# Replacing side chains on a minibinder for a Clostridia restriction endonuclease

How can one small protein cover an oily surface and also suit the charges around it? The site on this restriction endonuclease from a Clostridia bacterium posed that problem. A helix rich in leucine, isoleucine and phenylalanine lay alongside lysines and arginines, with an aspartate among them.

The target sequence, possibly just one domain of the enzyme: MELVYKGWPLALLIGVFLVIKVRSWRRQEKMMAAGLYEVDRMSKREFRDFCLLLLRRLGYKVKSSPAKKQWVHFVVEKEGRHIAVLTKHYRRNVSSRLVEKIARSAPLYGCQEALLITNRDYTLEAKELANSLGVDLWNRDRIIDLLLALRRQGK

The starting design, an 85-residue minibinder: SALLEEITAHKQGIALAKAVIRHYERQIRLTLADMKNNPGASKARQAQNKADLKMYRAFIRIAKAIKAQLIKDLKENILSDEALN

Here is the predicted structure of the unmutated complex.
């Protein structure tokens, strides 16, 4: 009786905490499902948020997110390496211009690597330039493969 | 947006955790004052006060852990949103 009376503020806090965690988990699962089945219907902001969630589920740690999109949306870290990430939600293939821009911008954020993620694909020139500059390119098929791999792992 | 609502909920949860911590810190101060002002209190009252202090301190540890987790979650989500502002 007295423990319940004296403990109710903590019980309220625990209840609120659990509600926050369940709602967060449900939002993340909806976003991952949308990335698998409905990525083209996302807004540009939703795609950006989805890419960040995808990276977190793959084990990347978010180090910073530049306030203005200068050619880098996120800086992430994995195994001690800093990676500049740019996400593009397009109706068309991504051009080599964006590959050049993120490659030039990555050192300004202290990044050794650069990653470009799109819901579509890349032009041939973009793929060739990325290979020459060492920029990683993730297209729609790569996103789907990664999501399916995460699902098999229960993530 | 759903992300902004989640960020707001985390901030509100952090504020609640701070209030709960302050509540139990006040209960500790009141219990210590009772012990200082009543050195002749019965053994039952003295035992109850000691049990209450132990309980309040445990509750503060739990509330601080919840606060720390919410702050960690917010930093991971807010980092991307603050960069958009």
């Amino acid at each position: 009786m007295e423990l319940v009376y004296k403990g109710w503020p903590l019980a309220l806090l625990i209840g609120v905490f659990l509600v926050i965690k369940v709602r967060s988990w449900r939002r993340q699962e909806k976003m991952m499902a949308a990335g698998l089945y409905e990525v083209d219907r996302m807004s540009k902001r939703e795609f950006r948020d989805f890419c960040l969630l995808l990276l977190r589920r793959l084990g990347y740690k978010v180090k910073s997110s530049p306030a203005k999109k200068q050619w880098v949306h996120f800086v992430v870290e994995k195994e001690g390496r800093h990676i500049a990430v740019l996400t593009k939600h397009y109706r068309r293939n991504v051009s080599s211009r964006l590959v050049e821009k993120i490659a030039r911008s990555a050192p300004l954020y202290g990044c050794q690597e650069a990653l470009l993620i799109t819901n579509r694909d890349y032009t041939l020139e973009a793929k060739e330039l990325a290979n020459s500059l060492g920029v990683d390119l993730w297209n729609r098929d790569r996103i789907i493969d990664l999501l399916l791999a995460l699902r098999r792992q229960g993530k | 947006s759903a992300l902004l609502e989640e960020i707001t909920a985390h901030k509100q949860g952090i504020a609640l955790a701070k209030a709960v911590i302050r509540h139990y810190e006040r209960q500790i101060r009141l219990t210590l004052a009772d012990m200082k002002n009543n050195p002749g209190a019965s053994k039952a009252r003295q035992a109850q006060n000691k049990a209450d202090l132990k309980m309040y301190r445990a509750f503060i540890r739990i509330a601080k852990a919840i606060k720390a987790q919410l702050i960690k979650d917010l930093k991971e989500n807010i980092l991307s949103d603050e960069a958009l502002n």

Both binder helices lay against the target's nonpolar stretch from Pro9 to Ile20, while the far end of the second helix, the binder's tail, reached toward target Arg45, Arg48 and Arg56. All structures and outcomes here were computed, so they are plausible predictions that no measurement has confirmed. Each variant was made from the best design so far and compared with it, and replacements always refer to the binder.

## Glu6→Asp and Tyr56→Thr

Combining Glu6→Asp with Tyr56→Thr left predicted affinity about the same. In the first helix, the shorter aspartate kept glutamate's hydrogen bond to target Ser24 and its salt bridge to Arg27. In the second, Tyr56 had only grazed target Lys6, so little was surrendered when threonine made no lasting contact. The starting design stayed in place.

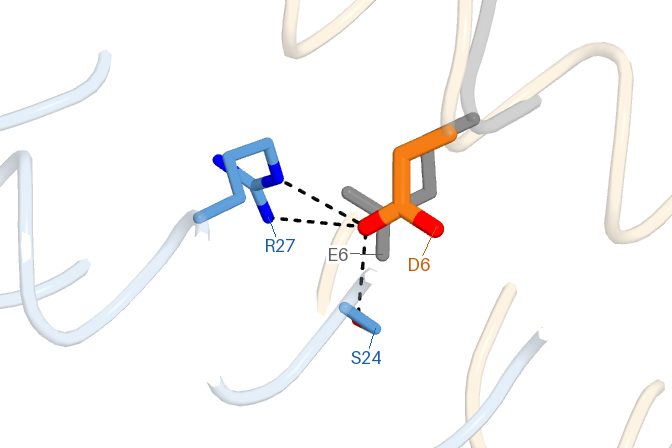
Glu6→Asp beside target Ser24 and Arg27, with the old side chain gray, the new one orange and target residues blue. In every panel, a dashed line is a polar contact in that particular model; the description keeps to bonds found in a majority of the models.

## Leu79→Trp and Ala83→Thr

Predicted affinity held steady with Leu79→Trp and Ala83→Thr, both in the tail. Leucine had rested against target strand residues Val62 and Ser64, whereas the larger tryptophan met Leu52 on a target helix, apparently trading one patch for another. Threonine, like alanine, only brushed the target loop around Ser65. Neither was kept.

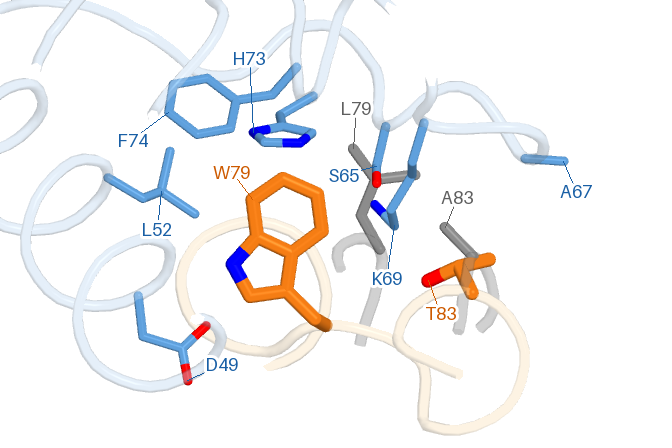
Leu79→Trp and Ala83→Thr near target Leu52, Ser65 and Phe74, with the old binder laid onto the new pose.

## Glu6→Asp

On its own, Glu6→Asp made no appreciable difference to predicted affinity. The carboxylate again reached target Ser24 and Arg27, suggesting that either acidic side chain was long enough for the job. Glutamate was retained.

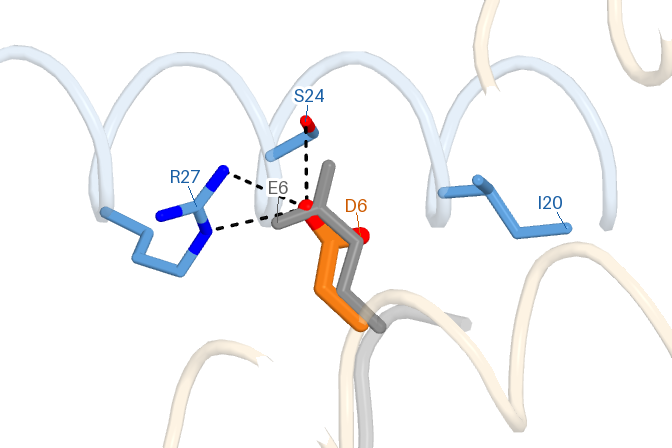
Glu6→Asp with target Ile20, Ser24 and Arg27.

## Leu84→Pro

Leu84→Pro produced no clear change in predicted affinity, although the tail rearranged. Leucine had lain against target Arg45 and Arg48. Proline instead met target Lys69 and His73, making a backbone hydrogen bond to the latter, while binder Asp81 and Ala83 took up contacts with the arginines. Proline usually disrupts helices, but so near the chain's end there was probably little to disrupt. It was not adopted.

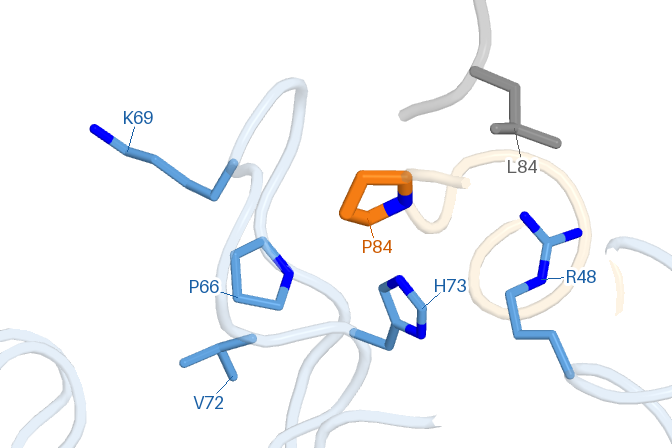
Leu84→Pro near target Arg48, Lys69 and His73, with the old binder laid onto the new pose.

## Ala17→Met

With Ala17→Met, predicted affinity was essentially unchanged. Both side chains touched target Leu13 on the nonpolar helix. Methionine offered more oily surface, but binder Leu16 lost touch with target Leu12, and binder Ile66 with target Ile14, so the extra bulk may have nudged the helices apart. Alanine stayed.

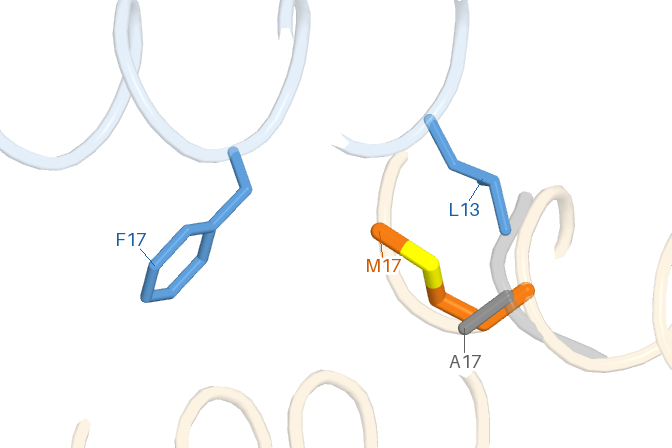
Ala17→Met beside target Leu13 and Phe17.

## Ala15→Lys and Gln46→Lys

The pair Ala15→Lys and Gln46→Lys increased predicted affinity. Neither position, one in each helix, made a persistent target contact before or after, so the contacts did not explain the gain. An indirect effect on the binder's shape or charge was possible, but neither lysine could be credited separately. Both were carried forward in the new best design so far.

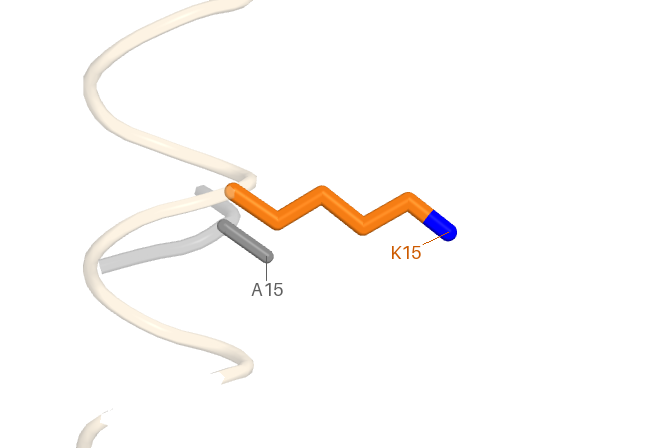
Ala15→Lys, with no target residue close enough to be drawn.

## Ile62→Thr

Ile62→Thr had little effect on predicted affinity. Isoleucine in the second helix had touched target Leu10, and threonine did too. Threonine is smaller and more polar, but shares isoleucine's branching and carries a methyl group, which perhaps sufficed here. The replacement was not kept.

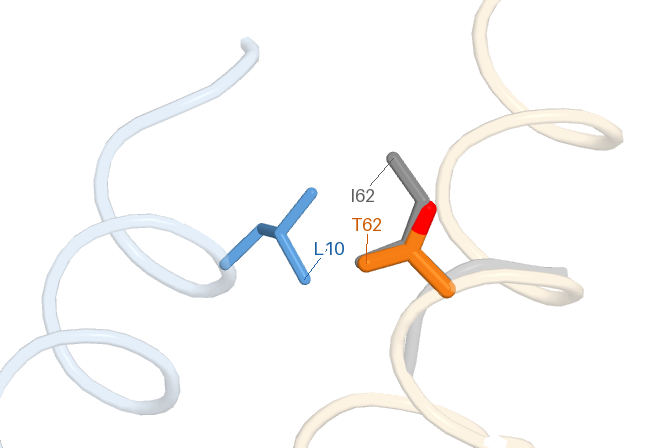
Ile62→Thr against target Leu10.

## Ala63→Gly and Leu79→Phe

Predicted affinity decreased when Ala63→Gly accompanied Leu79→Phe. Position 63 remained only marginally in touch with target Leu10 and Leu13. Phenylalanine exchanged leucine's contact with target Val62 for Leu52, Ser65 and Phe74, while the tail lost hydrogen bonds to target Arg48, Arg56 and Lys69.

The ring may have displaced the tail, or glycine may have loosened the helix. Since tryptophan had been tolerated at position 79, bulk alone was an unconvincing explanation. Both replacements were dropped.

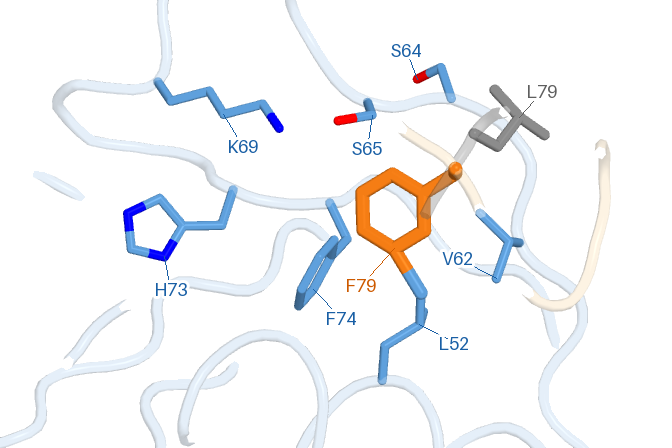
Leu79→Phe among target Leu52, Val62, Ser65 and Phe74.

## Ala83→Asp and Leu84→Phe

Together, Ala83→Asp and Leu84→Phe caused a large decrease in predicted affinity. In the best design so far, Ala83 nestled against target Phe74 and made backbone hydrogen bonds to Arg48 and Ser65, while Leu84 lay along target Arg45, Arg48 and Asp49. Aspartate held none of those contacts, and phenylalanine merely skimmed Arg48. Binder Leu79 and Ser80 lost contacts too.

A charge facing an aromatic ring, or a rigid ring among the arginines, could have unseated the tail. The pair was discarded without the cause being isolated.

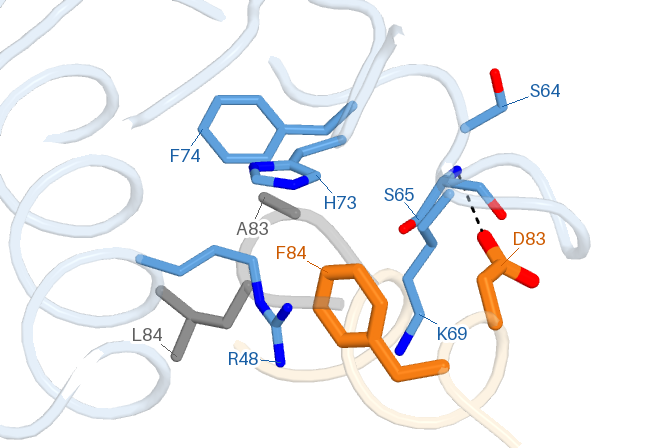
Ala83→Asp and Leu84→Phe near target Arg48, Ser65 and Phe74, with the old binder laid onto the new pose.

## Met55→Asp

Predicted affinity stayed level after Met55→Asp. Methionine in the second helix had leaned on target Leu3 and Lys6. Aspartate gave up that packing for a salt bridge to Lys6, which binder Tyr56 and Phe59 now also touched. Lysine offers both a hydrocarbon stem and a charged tip, and the two ways of engaging it seemed comparable. Methionine remained.

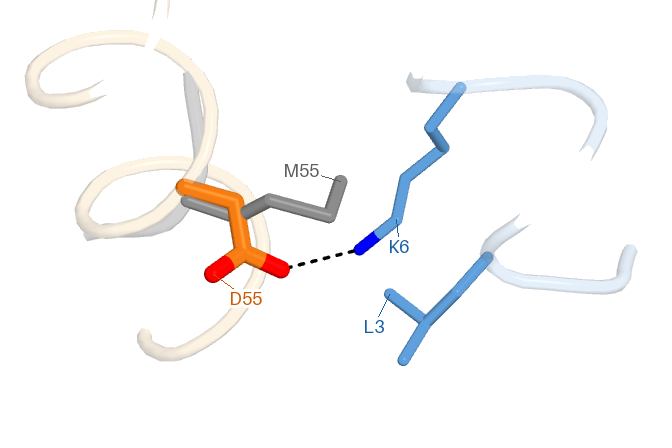
Met55→Asp with target Leu3 and Lys6.

## Leu3→Glu and Asp52→Trp

A decrease in predicted affinity followed Leu3→Glu with Asp52→Trp. Near the binder's N-terminus, leucine had scarcely reached target Arg27. Glutamate formed a salt bridge to target Arg45 but also approached the negative Asp49. In the second helix, tryptophan lay against target Glu2 and Lys6, sacrificing aspartate's salt bridge to that lysine.

Binder Tyr56 gained a hydrogen bond to target Lys6, but the tail lost contacts with target Arg45, Arg48 and Lys69. Charge repulsion, the missing bridge or the disturbed tail could each have contributed. Neither replacement was retained.

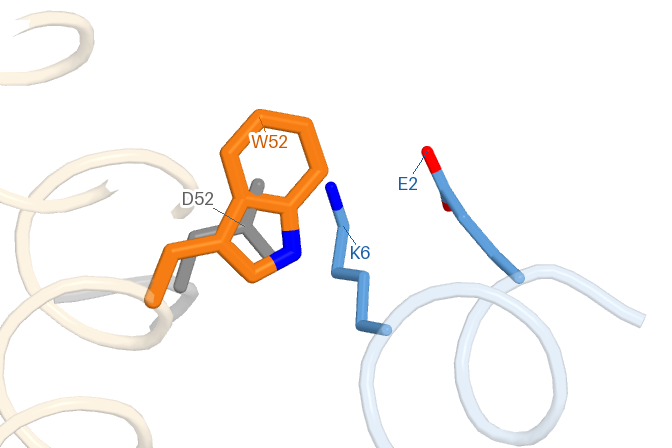
Asp52→Trp beside target Glu2 and Lys6.

## Tyr24→Phe

Removing a hydroxyl through Tyr24→Phe left predicted affinity much as it was. The first helix lost its hydrogen bonds to the backbone of target Lys6 and Leu10, but the ring still sat against Pro9 and Leu10. The ring therefore seemed to matter more than the hydroxyl, whose bonds may only have repaid the cost of leaving water. Tyrosine was kept.

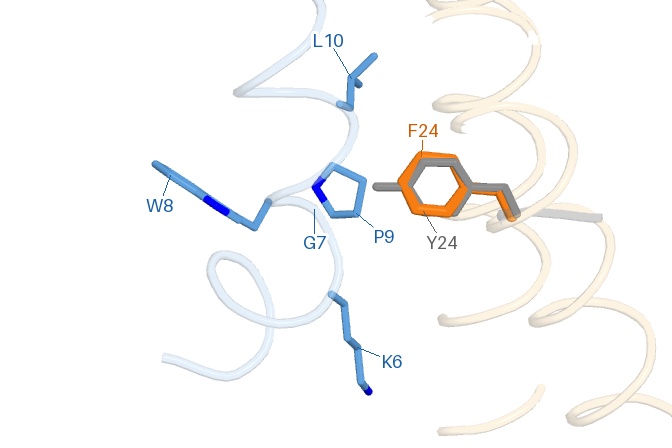
Tyr24→Phe beside the target segment from Lys6 to Leu10.

## Ser80→Glu

Ser80→Glu brought an increase in predicted affinity. Serine in the tail had made a hydrogen bond to target Arg56. The longer, charged glutamate formed salt bridges to both Arg27 and Arg56 and lay against target Asp49 and Leu52. Attraction to the arginines, helped by that packing, evidently outweighed repulsion from Asp49. Glu80 joined the added lysines in the best design so far.

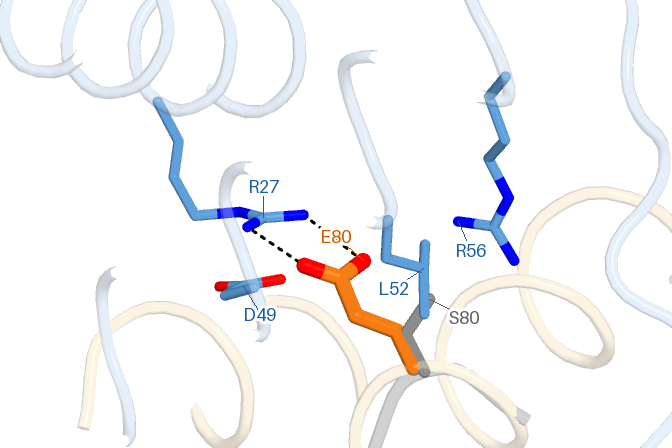
Ser80→Glu among target Arg27, Asp49, Leu52 and Arg56.

## Asp73→Glu and Asp81→Glu

Lengthening two acids with Asp73→Glu and Asp81→Glu did not noticeably shift predicted affinity. Position 73 kept its salt bridge to target Lys21 and added some packing. Position 81, previously at the fringe of target Arg45, gained a salt bridge to it. Such pairs may be worth little when water competes for both charges. The aspartates stayed.

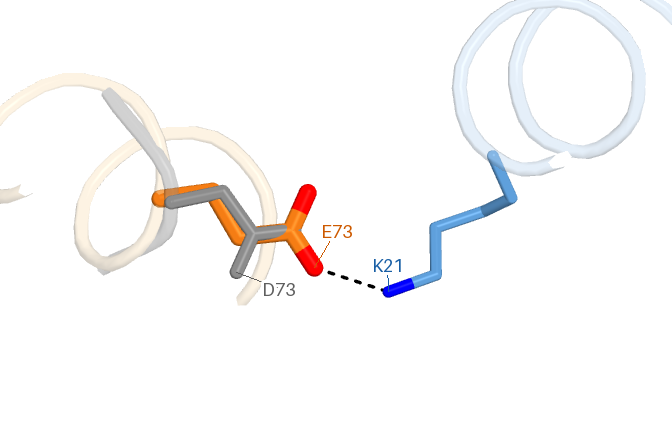
Asp73→Glu with target Lys21.

## Asp52→Glu and Leu84→Phe

Predicted affinity decreased sharply with Asp52→Glu and Leu84→Phe. Glutamate preserved the salt bridge to target Lys6 but came close to the like-charged Glu2. Phenylalanine still touched target Arg45 and made a backbone hydrogen bond to Arg48, yet lost leucine's packing against Arg48 and Asp49. Binder Glu80 also lost its packing against target Asp49, and new backbone hydrogen bonds from the tail to target Ser65 apparently failed to compensate.

Phe84 had now appeared in two steep declines, making it a suspect, although it was never tried alone. This pair was set aside.

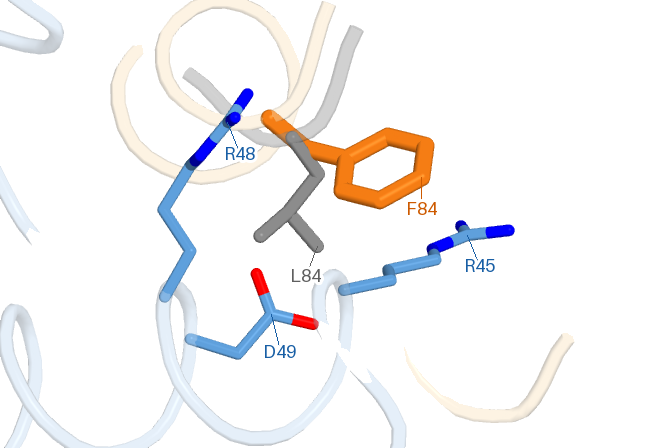
Leu84→Phe beside target Arg45, Arg48 and Asp49.

## Tyr56→Ile

For Tyr56→Ile, predicted affinity remained about the same. Tyrosine's glancing contact with target Lys6 disappeared, and isoleucine found no stable partner. As with threonine earlier, the result suggested that this position contributed little. The best design so far was unchanged.

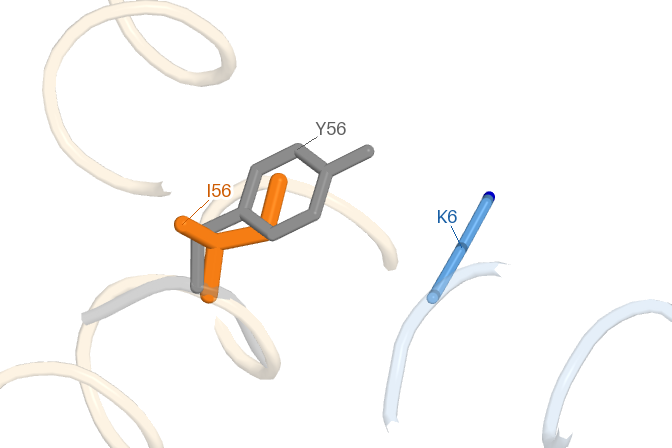
Tyr56→Ile near target Lys6.

## Glu6→Phe and Glu76→Gln

The combination of Glu6→Phe and Glu76→Gln greatly decreased predicted affinity. Phenylalanine lay across target Arg23, Ser24 and Arg27 but could supply neither the hydrogen bond nor the salt bridge that both acids had made. Glu76 had touched target Arg56 and made a backbone hydrogen bond to it, whereas glutamine only grazed target Val62.

Binder Glu80 also lost its bridge to target Arg27, and binder Leu70 slipped off target Ile20. Removing negative charge from an arginine-rich region was a plausible cause, though the replacements could not be judged separately. Neither was carried forward.

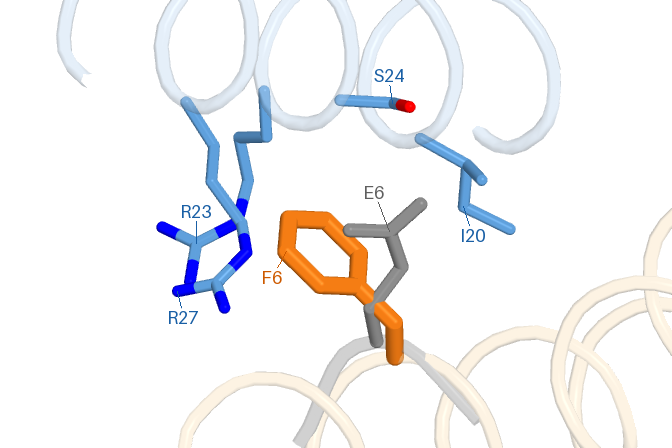
Glu6→Phe with target Ile20, Arg23, Ser24 and Arg27.

## What this target wants from a binder

The overall best design carried Ala15→Lys, Gln46→Lys and Ser80→Glu. Its predicted affinity was far higher than that of the start, and its interface was modelled with confidence.

Its sequence: SALLEEITAHKQGIKLAKAVIRHYERQIRLTLADMKNNPGASKARKAQNKADLKMYRAFIRIAKAIKAQLIKDLKENILEDEALN

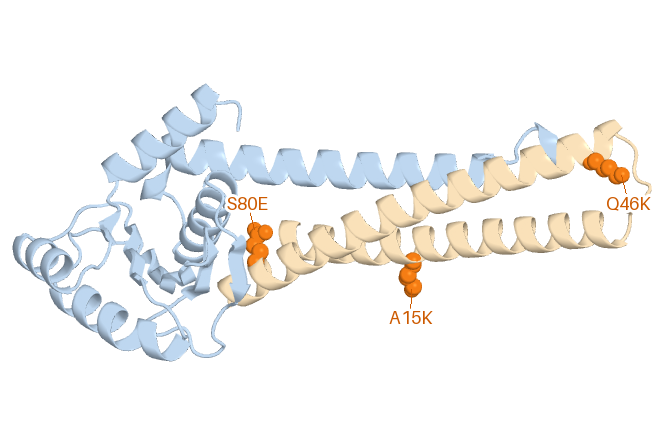
The final complex, with the target pale blue, the binder pale orange and side chains that differ from the start shown as orange spheres.

The predictions favored keeping a largely nonpolar face against target Pro9 through Ile20. Binder Leu16, Ala17, Val20, Tyr24, Phe59, Ile62, Ile66 and Leu70 supplied it, although most were never varied. Phenylalanine served as well as tyrosine at position 24, and neither extra bulk at 17 nor threonine at 62 made a clear difference.

Around that face, the predictions favored well-placed acids: glutamate at 80 to span target Arg27 and Arg56, either acid at 6 for target Ser24 and Arg27, Asp52 for target Lys6, an acid at 73 for target Lys21, and Glu76 beside target Arg56. Only Glu80 gave an isolated gain, and new salt bridges from positions 55 and 81 brought none. Lys15 and Lys46 helped as a pair without touching the target.

In the tail, the predictions favored retaining Leu79, a small uncharged residue at 83 and Leu84, though tryptophan at 79 and proline at 84 were tolerated. The changes to avoid, with the caution that each was seen only in a pair, were phenylalanine at 79 or 84, aspartate at 83, glycine at 63, loss of charge at 6, 52 or 76, and glutamates at 3 or 52 that approached the target's own acids.